Side-chain changes in a minibinder against a lytic transglycosylase domain

The starting design is a helical minibinder of 71 residues. It rests its second and third helices, and the loop between them, on a lytic transglycosylase domain-containing protein. All structures and binding effects described here are predictions from computer models of the interface, not measurements.

Target: MVVAASAQSRVPERLTYAMVRAESAGDPTALSRTGAMGLMQLMPQTARAYRVDDPYDPWQNLVGGTRYLHDLLARYHGNVTLAVAAYNAGPRAVDRYRGIPPFTETRAYVSRVLRDLGS

Starting binder: PTEEELRLADEAFDEYEREHGDENLTEDEELNILADLLHERMKRAGLPTGYPGFGDELIDIVEEVKRRRNQ

Predicted starting complex, target first:
């Protein structure tokens, strides 16, 4: 599923795998206390924006999450670090800080994903 | 935003004024400092942070409280 969704959304499959591990540890039923859902932890607003009818369906979640990730990569001109930061903190925060926001969670998230990609 | 989030943001504004009130900071610099102060206060209070999009939510809360304080 990850390979197919990544190919369809035109994002690197290694990045999608790293994001899935960081977001849900591969659990398609994950639900955070704040309402993030499924493999790529889509918030309700994100699920609506990417027309994800069932965010607990692994295929629908991956397609929506990789489309969002693709749009972030496009926004930041292929800069993986900034796209990953924006996936966590939000693109408005990345834009306002003109880089990785100084939030401990966001810096840790970026480091975890980039370390996973380098292995 | 919750009443607790609004209160914490209001406290962040009070701290900002004490620490930076006589500085000539841009609106972007002000917003970034306020978002950082709110983030730290939310963490200390045990409120959820770190979820996808949370940084955008901090900015929204700060902007809402700024709007209320100007009324």
């Amino acid at each position: 599923m990850v390979v197919a969704a990544s190919a369809q959304s035109r994002v690197p499959e290694r990045l999608t795998y790293a994001m899935v591990r960081a977001e849900s540890a591969g659990d398609p039923t994950a639900l955070s206390r704040t309402g993030a859902m499924g493999l790529m932890q889509l918030m309700p607003q994100t699920a609506r924006a990417y027309r994800v009818d069932d965010p607990y369906d692994p295929w629908q979640n991956l397609v929506g999450g990789t489309r969002y990730l693709h749009d972030l990569l496009a926004r930041y001109h292929g800069n993986v670090t900034l796209a990953v930061a924006a996936y966590n903190a939000g693109p408005r925060a990345v834009d306002r800080y003109r880089g990785i926001p100084p939030f401990t969670e966001t810096r840790a998230y970026v480091s975890r994903v980039l370390r996973d990609l380098g292995s | 935003p919750t009443e607790e989030e609004l209160r914490l943001a209001d406290e962040a504004f009070d701290e900002y004024e004490r620490e930076h009130g006589d500085e000539n900071l841009t609106e972007d610099e002000e917003l970034n400092i306020l978002a950082d102060l709110l983030h730290e206060r939310m963490k200390r209070a045990g409120l959820p942070t770190g979820y996808p999009g949370f940084g955008d939510e901090l900015i929204d809360i700060v902007e809402e409280v700024k709007r209320r304080r100007n009324q």

In the binder's loop, Pro48 and Tyr51 lie against target Thr34. Where helix 3 begins, the backbone of binder residues 53, 55 and 56 hydrogen bonds to that of target Asn88 and Ala89, and Phe54 packs alongside. Binder Asp56 and Asp60 form salt bridges with target Arg92, as Glu63 does with Arg96, while helix 2 meets target Tyr97 and Phe103. Each step below is compared with the parent, the best design so far.

The first step, Asp28Leu + Phe54Met, is predicted to destabilize the complex severely. In the parent, Asp28 of helix 2 only grazes the target, while Phe54 packs against target Asn88, Ala89, Phe103 and Glu105. Flexible methionine may replace that flat ring poorly, but the variant has no reliable pose and neither change is tested alone.

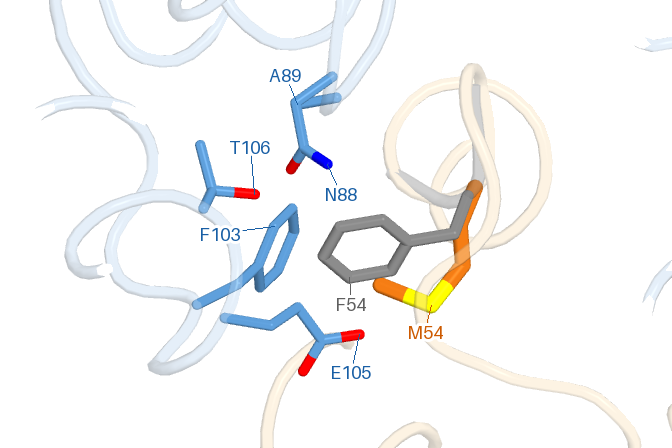
Phe54Met beside target Asn88, Ala89, Phe103 and Glu105, with the old side chain gray, the new one orange and target residues blue. Dashes in these pictures mark polar contacts in a single prediction; only those that persist from model to model count as bonds in the text.

Thr49His scores below the parent. The loop threonine hydrogen bonds to target Glu105, and a bulkier histidine may not fit the same way, although its placement is uncertain.

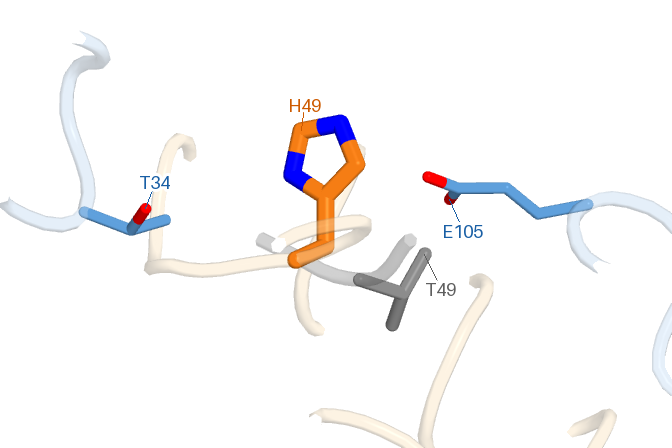
Thr49His with target Thr34 and Glu105.

Asp28Leu + His39Lys + Glu57Arg is predicted to bind better and becomes the parent. Leu28 packs on target Arg96 and Tyr97, and binder Leu31 joins it on the tyrosine, plausibly because leucine suits an aromatic ring and the nonpolar stem of arginine. Lys39 gives up the histidine's contacts with target Phe103 and Glu105, and position 57 makes no lasting contact before or after. The loop loses hydrogen bonds to target Glu105 and Asn88, but its Pro52 gains target Ala36. Credit cannot be divided, yet Leu28 is evidently tolerated, which casts suspicion on Met54 in the first step.

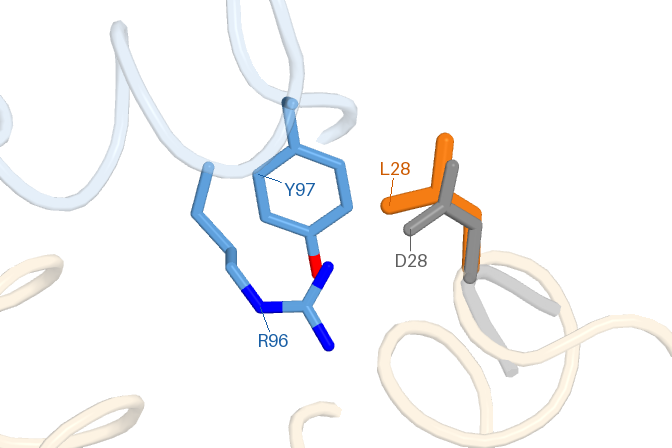
Asp28Leu with target Arg96 and Tyr97, the old binder superimposed on the new pose.

With Glu5Gln, predicted binding is worse. Neither residue at this helix 1 position keeps contact with the target, so the contacts offer no explanation.

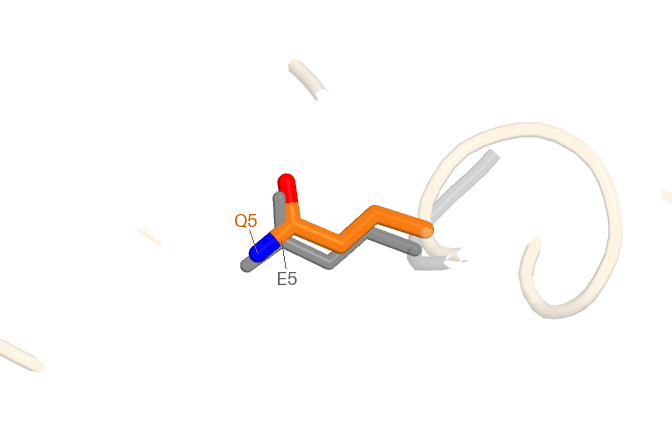
Glu5Gln, with no target residue near enough to show.

Ala35Ile + Tyr51Gly scores above the parent and is carried forward. In helix 2, Ala35 hardly reaches target Tyr97, whereas the larger isoleucine packs on Phe103. Gly51 surrenders the tyrosine's packing on target Thr34 and Met43. Meanwhile binder Phe54 gains contact with Asn88, Ala89 and Phe103, and Leu58 leaves Phe103. The benefit may come from added nonpolar packing, a more pliable loop, or both.

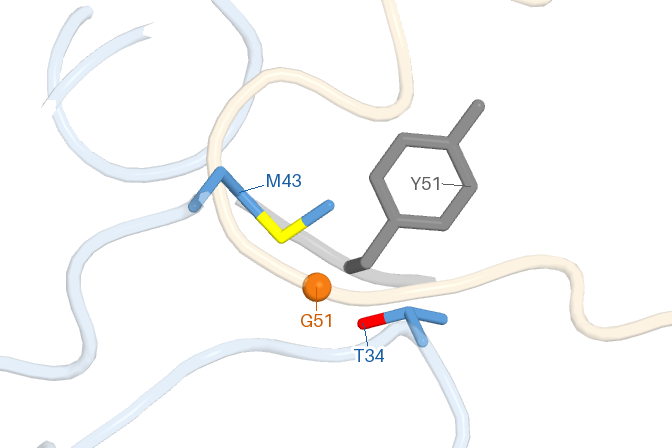
Tyr51Gly with target Thr34 and Met43.

Phe54Leu is predicted to bind far worse. Leucine only brushes target Asn88 and Ala89 and loses Phe103 and Glu105. In the loop, Pro52 loses target Met43, though Gly46 gains a backbone hydrogen bond to Arg33. This single change suggests that hydrophobicity is not enough at position 54, where the ring's size and flatness also seem to matter.

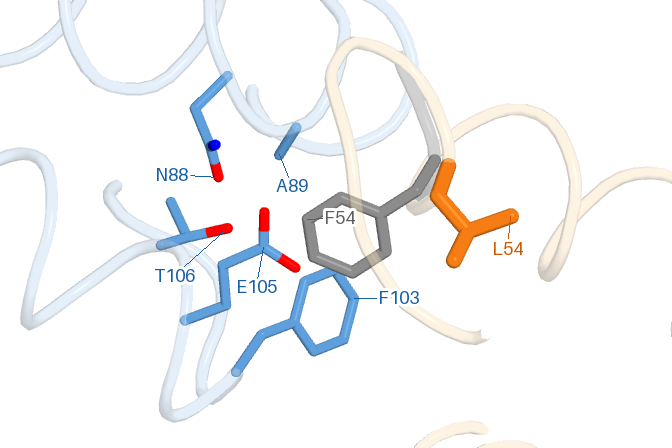
Phe54Leu with target Asn88, Ala89, Phe103 and Glu105.

Glu63Arg is predicted to destabilize the complex. The helix 3 glutamate forms a salt bridge with target Arg96. The new arginine packs against that residue, as Ile59 now does, but brings two positive charges together, which probably outweighs the packing.

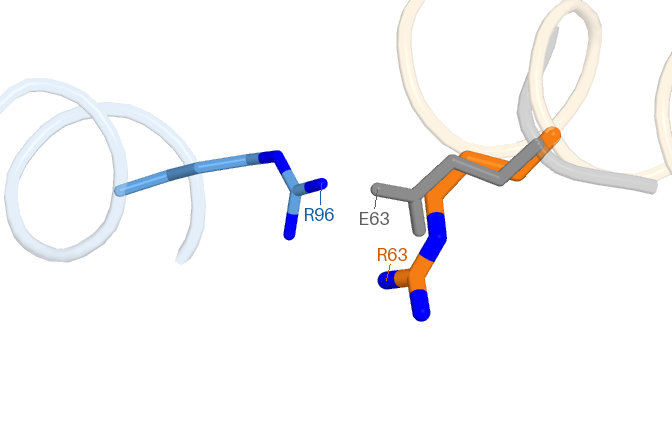
Glu63Arg facing target Arg96.

Asn32Trp + Gly55Trp falls far below the parent in score and yields no dependable pose. Asn32 in helix 2 lies lightly against target Tyr97 and Pro102, while Gly55 bonds to Ala89 backbone to backbone. Such a close approach probably leaves no room for tryptophan, though either change could be responsible.

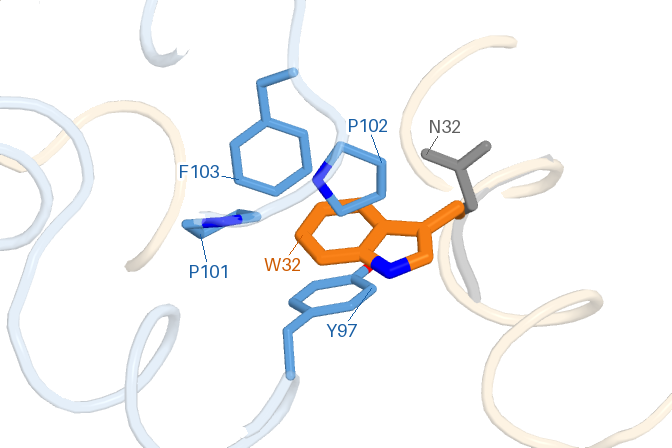
Asn32Trp with target Tyr97, Pro102 and Phe103, the variant superimposed on the earlier pose.

Glu63Asp is predicted to stabilize the complex, and the new parent keeps it. Both acids form a salt bridge with target Arg96, so the contacts do not explain the gain. The shorter aspartate may simply have less freedom to lose on pairing.

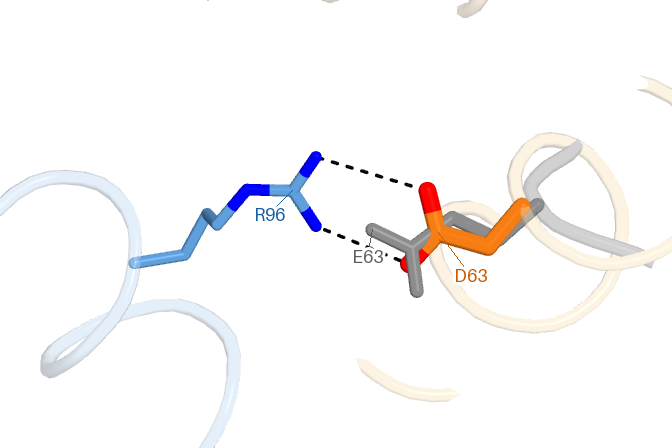
Glu63Asp facing target Arg96.

For Leu31Val + Phe54Ala + Asp63Leu, predicted binding is much worse, and no trustworthy pose emerges. The changes shorten a leucine that packs on target Arg96 and Tyr97, remove the ring beside Phe103, and take away the charge paired with Arg96. Any of these losses could contribute.

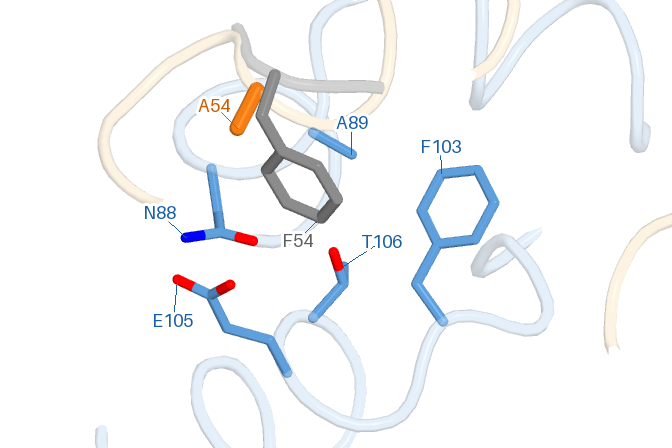
Phe54Ala with target Asn88, Ala89, Phe103 and Glu105.

Asn32Thr scores above the parent and is retained. In this parent, Asn32 both hydrogen bonds to and packs on target Tyr97. Threonine keeps the hydrogen bond without the packing, and binder Pro48 gains contact with target Arg33. A compact polar group appears sufficient here, although the source of the gain is unclear.

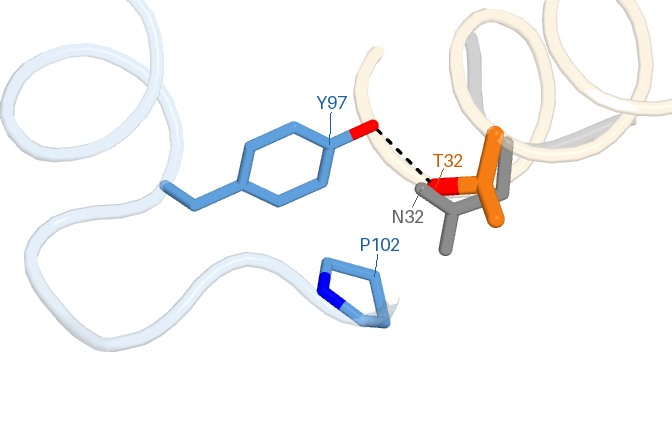
Asn32Thr with target Tyr97 and Pro102.

Leu31Phe + Phe54Gln + Asp56Asn is predicted to destabilize the complex greatly, leaving the pose unresolved. It enlarges the residue against target Arg96 and Tyr97, puts a polar chain in place of the Phe54 ring, and neutralizes a partner of target Arg92. Their separate costs are unknown.

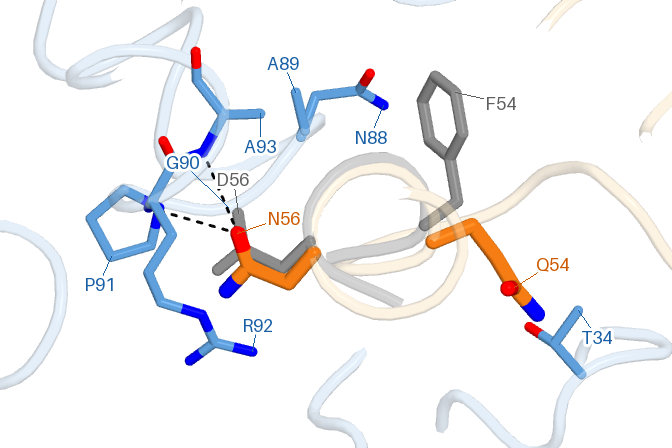
Asp56Asn + Phe54Gln with target Asn88, Ala89, Gly90 and Arg92.

Asp56Phe scores far below the parent and cannot be placed with confidence. Besides its salt bridge to target Arg92, Asp56 packs on Gly90 and hydrogen bonds to the backbone of Arg92 and Ala93. A small carboxylate suits the exposed backbone amides at the start of a helix, whereas a phenyl ring can supply neither those bonds nor the charge.

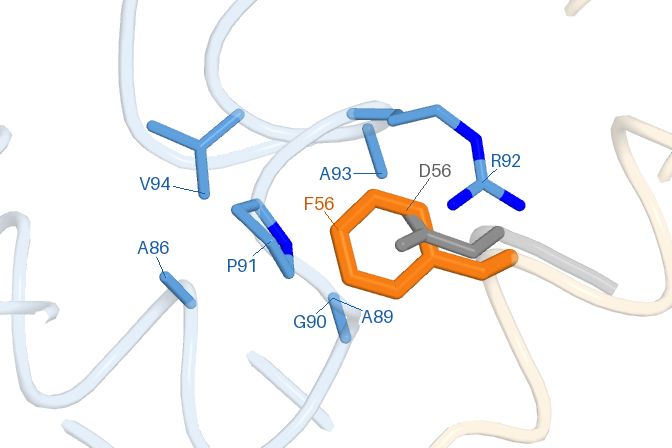
Asp56Phe with target Ala89, Gly90, Arg92 and Ala93, the variant superimposed on the earlier pose.

Leu31Trp + Gly55Leu is predicted to bind much worse, with no settled pose. Tryptophan may crowd target Arg96 and Tyr97, and leucine may push the backbone at position 55 away from Ala89. Both replacements of Gly55 are consistent with a lack of space, but neither is tested alone.

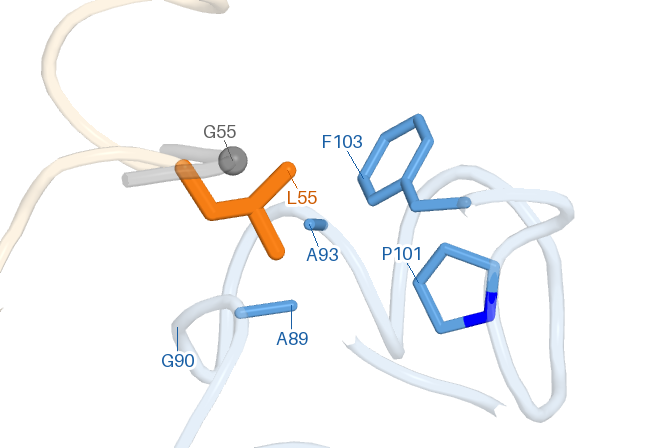
Gly55Leu with target Ala89, Ala93 and Phe103, the variant superimposed on the earlier pose.

Asp56Pro brings a large predicted destabilization and an uncertain pose. Like phenylalanine, proline lacks the carboxylate that engages target Arg92 and Ala93, the likely shared cause. It also has no backbone amide hydrogen to offer Ala89.

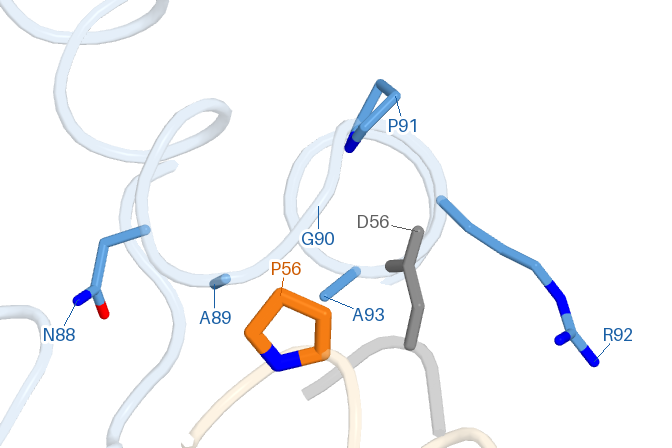
Asp56Pro with target Ala89, Gly90, Arg92 and Ala93.

Leu31Gly + Pro48Asn + Asp63Tyr scores far below the parent. Gly31 loses the packing on target Arg96 and Tyr97, and glycine may also loosen helix 2. Asn48 still lies against target Arg33 and Thr34. Tyr63 trades the Arg96 salt bridge for a hydrogen bond and packing, and Ile59 also reaches that arginine. The new contacts apparently do not make up for the losses.

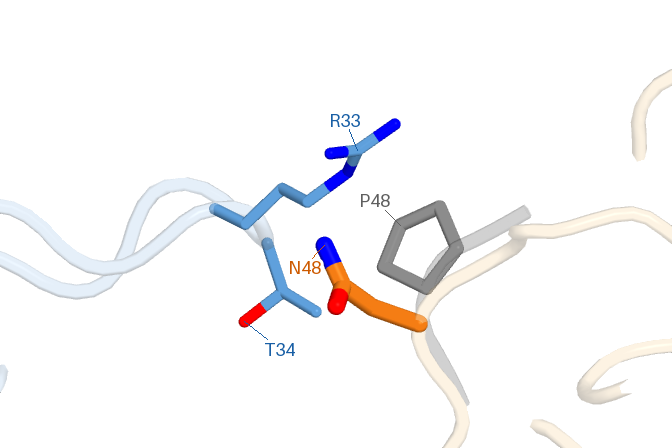
Pro48Asn with target Arg33 and Thr34.

Leu28Phe is predicted to bind worse. The ring keeps contact with target Tyr97 but loses Arg96, and binder Pro48 slips off Arg33. Leucine seems better shaped to touch Arg96 and Tyr97 at once.

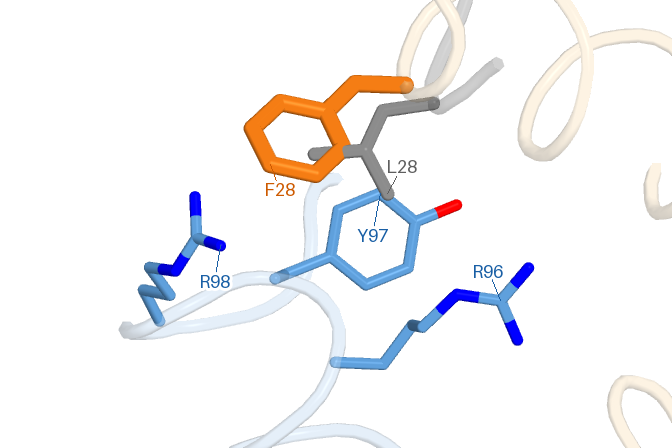
Leu28Phe with target Arg96 and Tyr97.

Leu28Ile + Gly51Ala + Phe54Trp scores below the parent. Ile28 preserves packing on target Arg96 and Tyr97, and Ala51 packs on Thr34 and Met43, which glycine does not. Trp54 keeps Asn88, Phe103 and Glu105 and adds a hydrogen bond to Asn88, but loses Ala89. The loop also loses its Gly46 bond to target Arg33 and its Pro52 contact with Ala36. The drop is milder than with other replacements of Phe54, perhaps because an aromatic ring remains, though the accompanying changes blur the comparison.

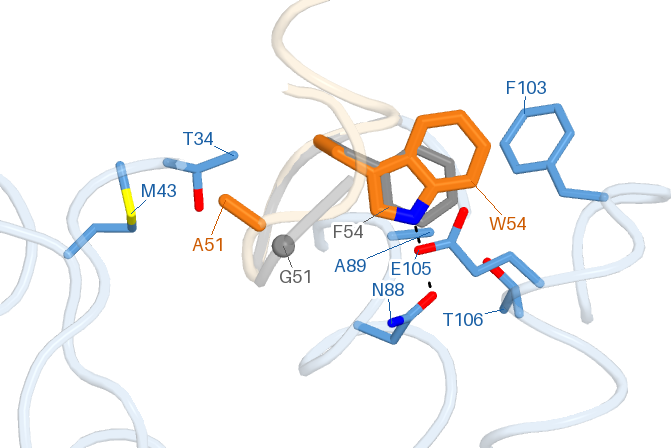
Phe54Trp + Gly51Ala with target Thr34, Met43, Asn88, Ala89 and Phe103.

The best design is therefore the one reached with Asn32Thr. It carries Asp28Leu + Asn32Thr + Ala35Ile + His39Lys + Tyr51Gly + Glu57Arg + Glu63Asp and is predicted to bind far better than the start, with a confidently modelled interface.

Final binder: PTEEELRLADEAFDEYEREHGDENLTELEELTILIDLLKERMKRAGLPTGGPGFGDRLIDIVDEVKRRRNQ

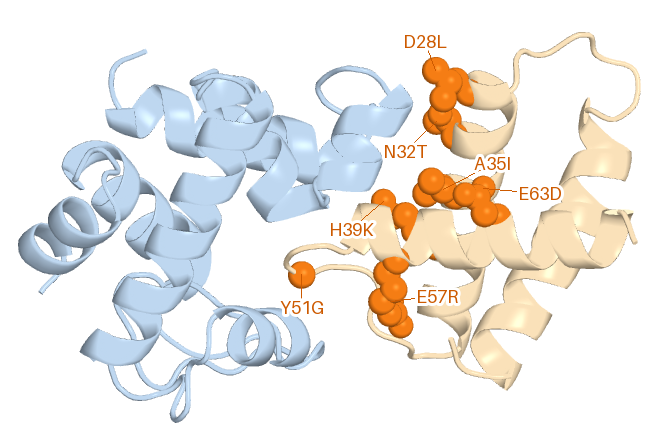
The final complex, with the target pale blue, the binder pale orange and side chains that differ from the start as orange spheres.

For this target, the predictions favor a binder anchored at the start of helix 3. Phe54 supplies a ring against target Asn88, Ala89 and Phe103, Gly55 allows the backbones to meet, and Asp56 engages both the charge and the backbone of target Arg92. Further along, acids at binder positions 60 and 63 pair with target Arg92 and Arg96, with aspartate preferred to glutamate at 63. Helix 2 does best with leucines at 28 and 31 against target Arg96 and Tyr97, threonine at 32 bonding to Tyr97, and isoleucine at 35 on Phe103. The favored loop has glycine at 51, with Pro48 on target Arg33 and Thr34 and Pro52 on Ala36, Gln41 and Met43.

The predictions most clearly disfavor losing the ring at 54 or the carboxylate at 56. They also argue against a positive charge at 63, phenylalanine at 28, histidine at 49 and, on the evidence of combined changes only, bulk at 55.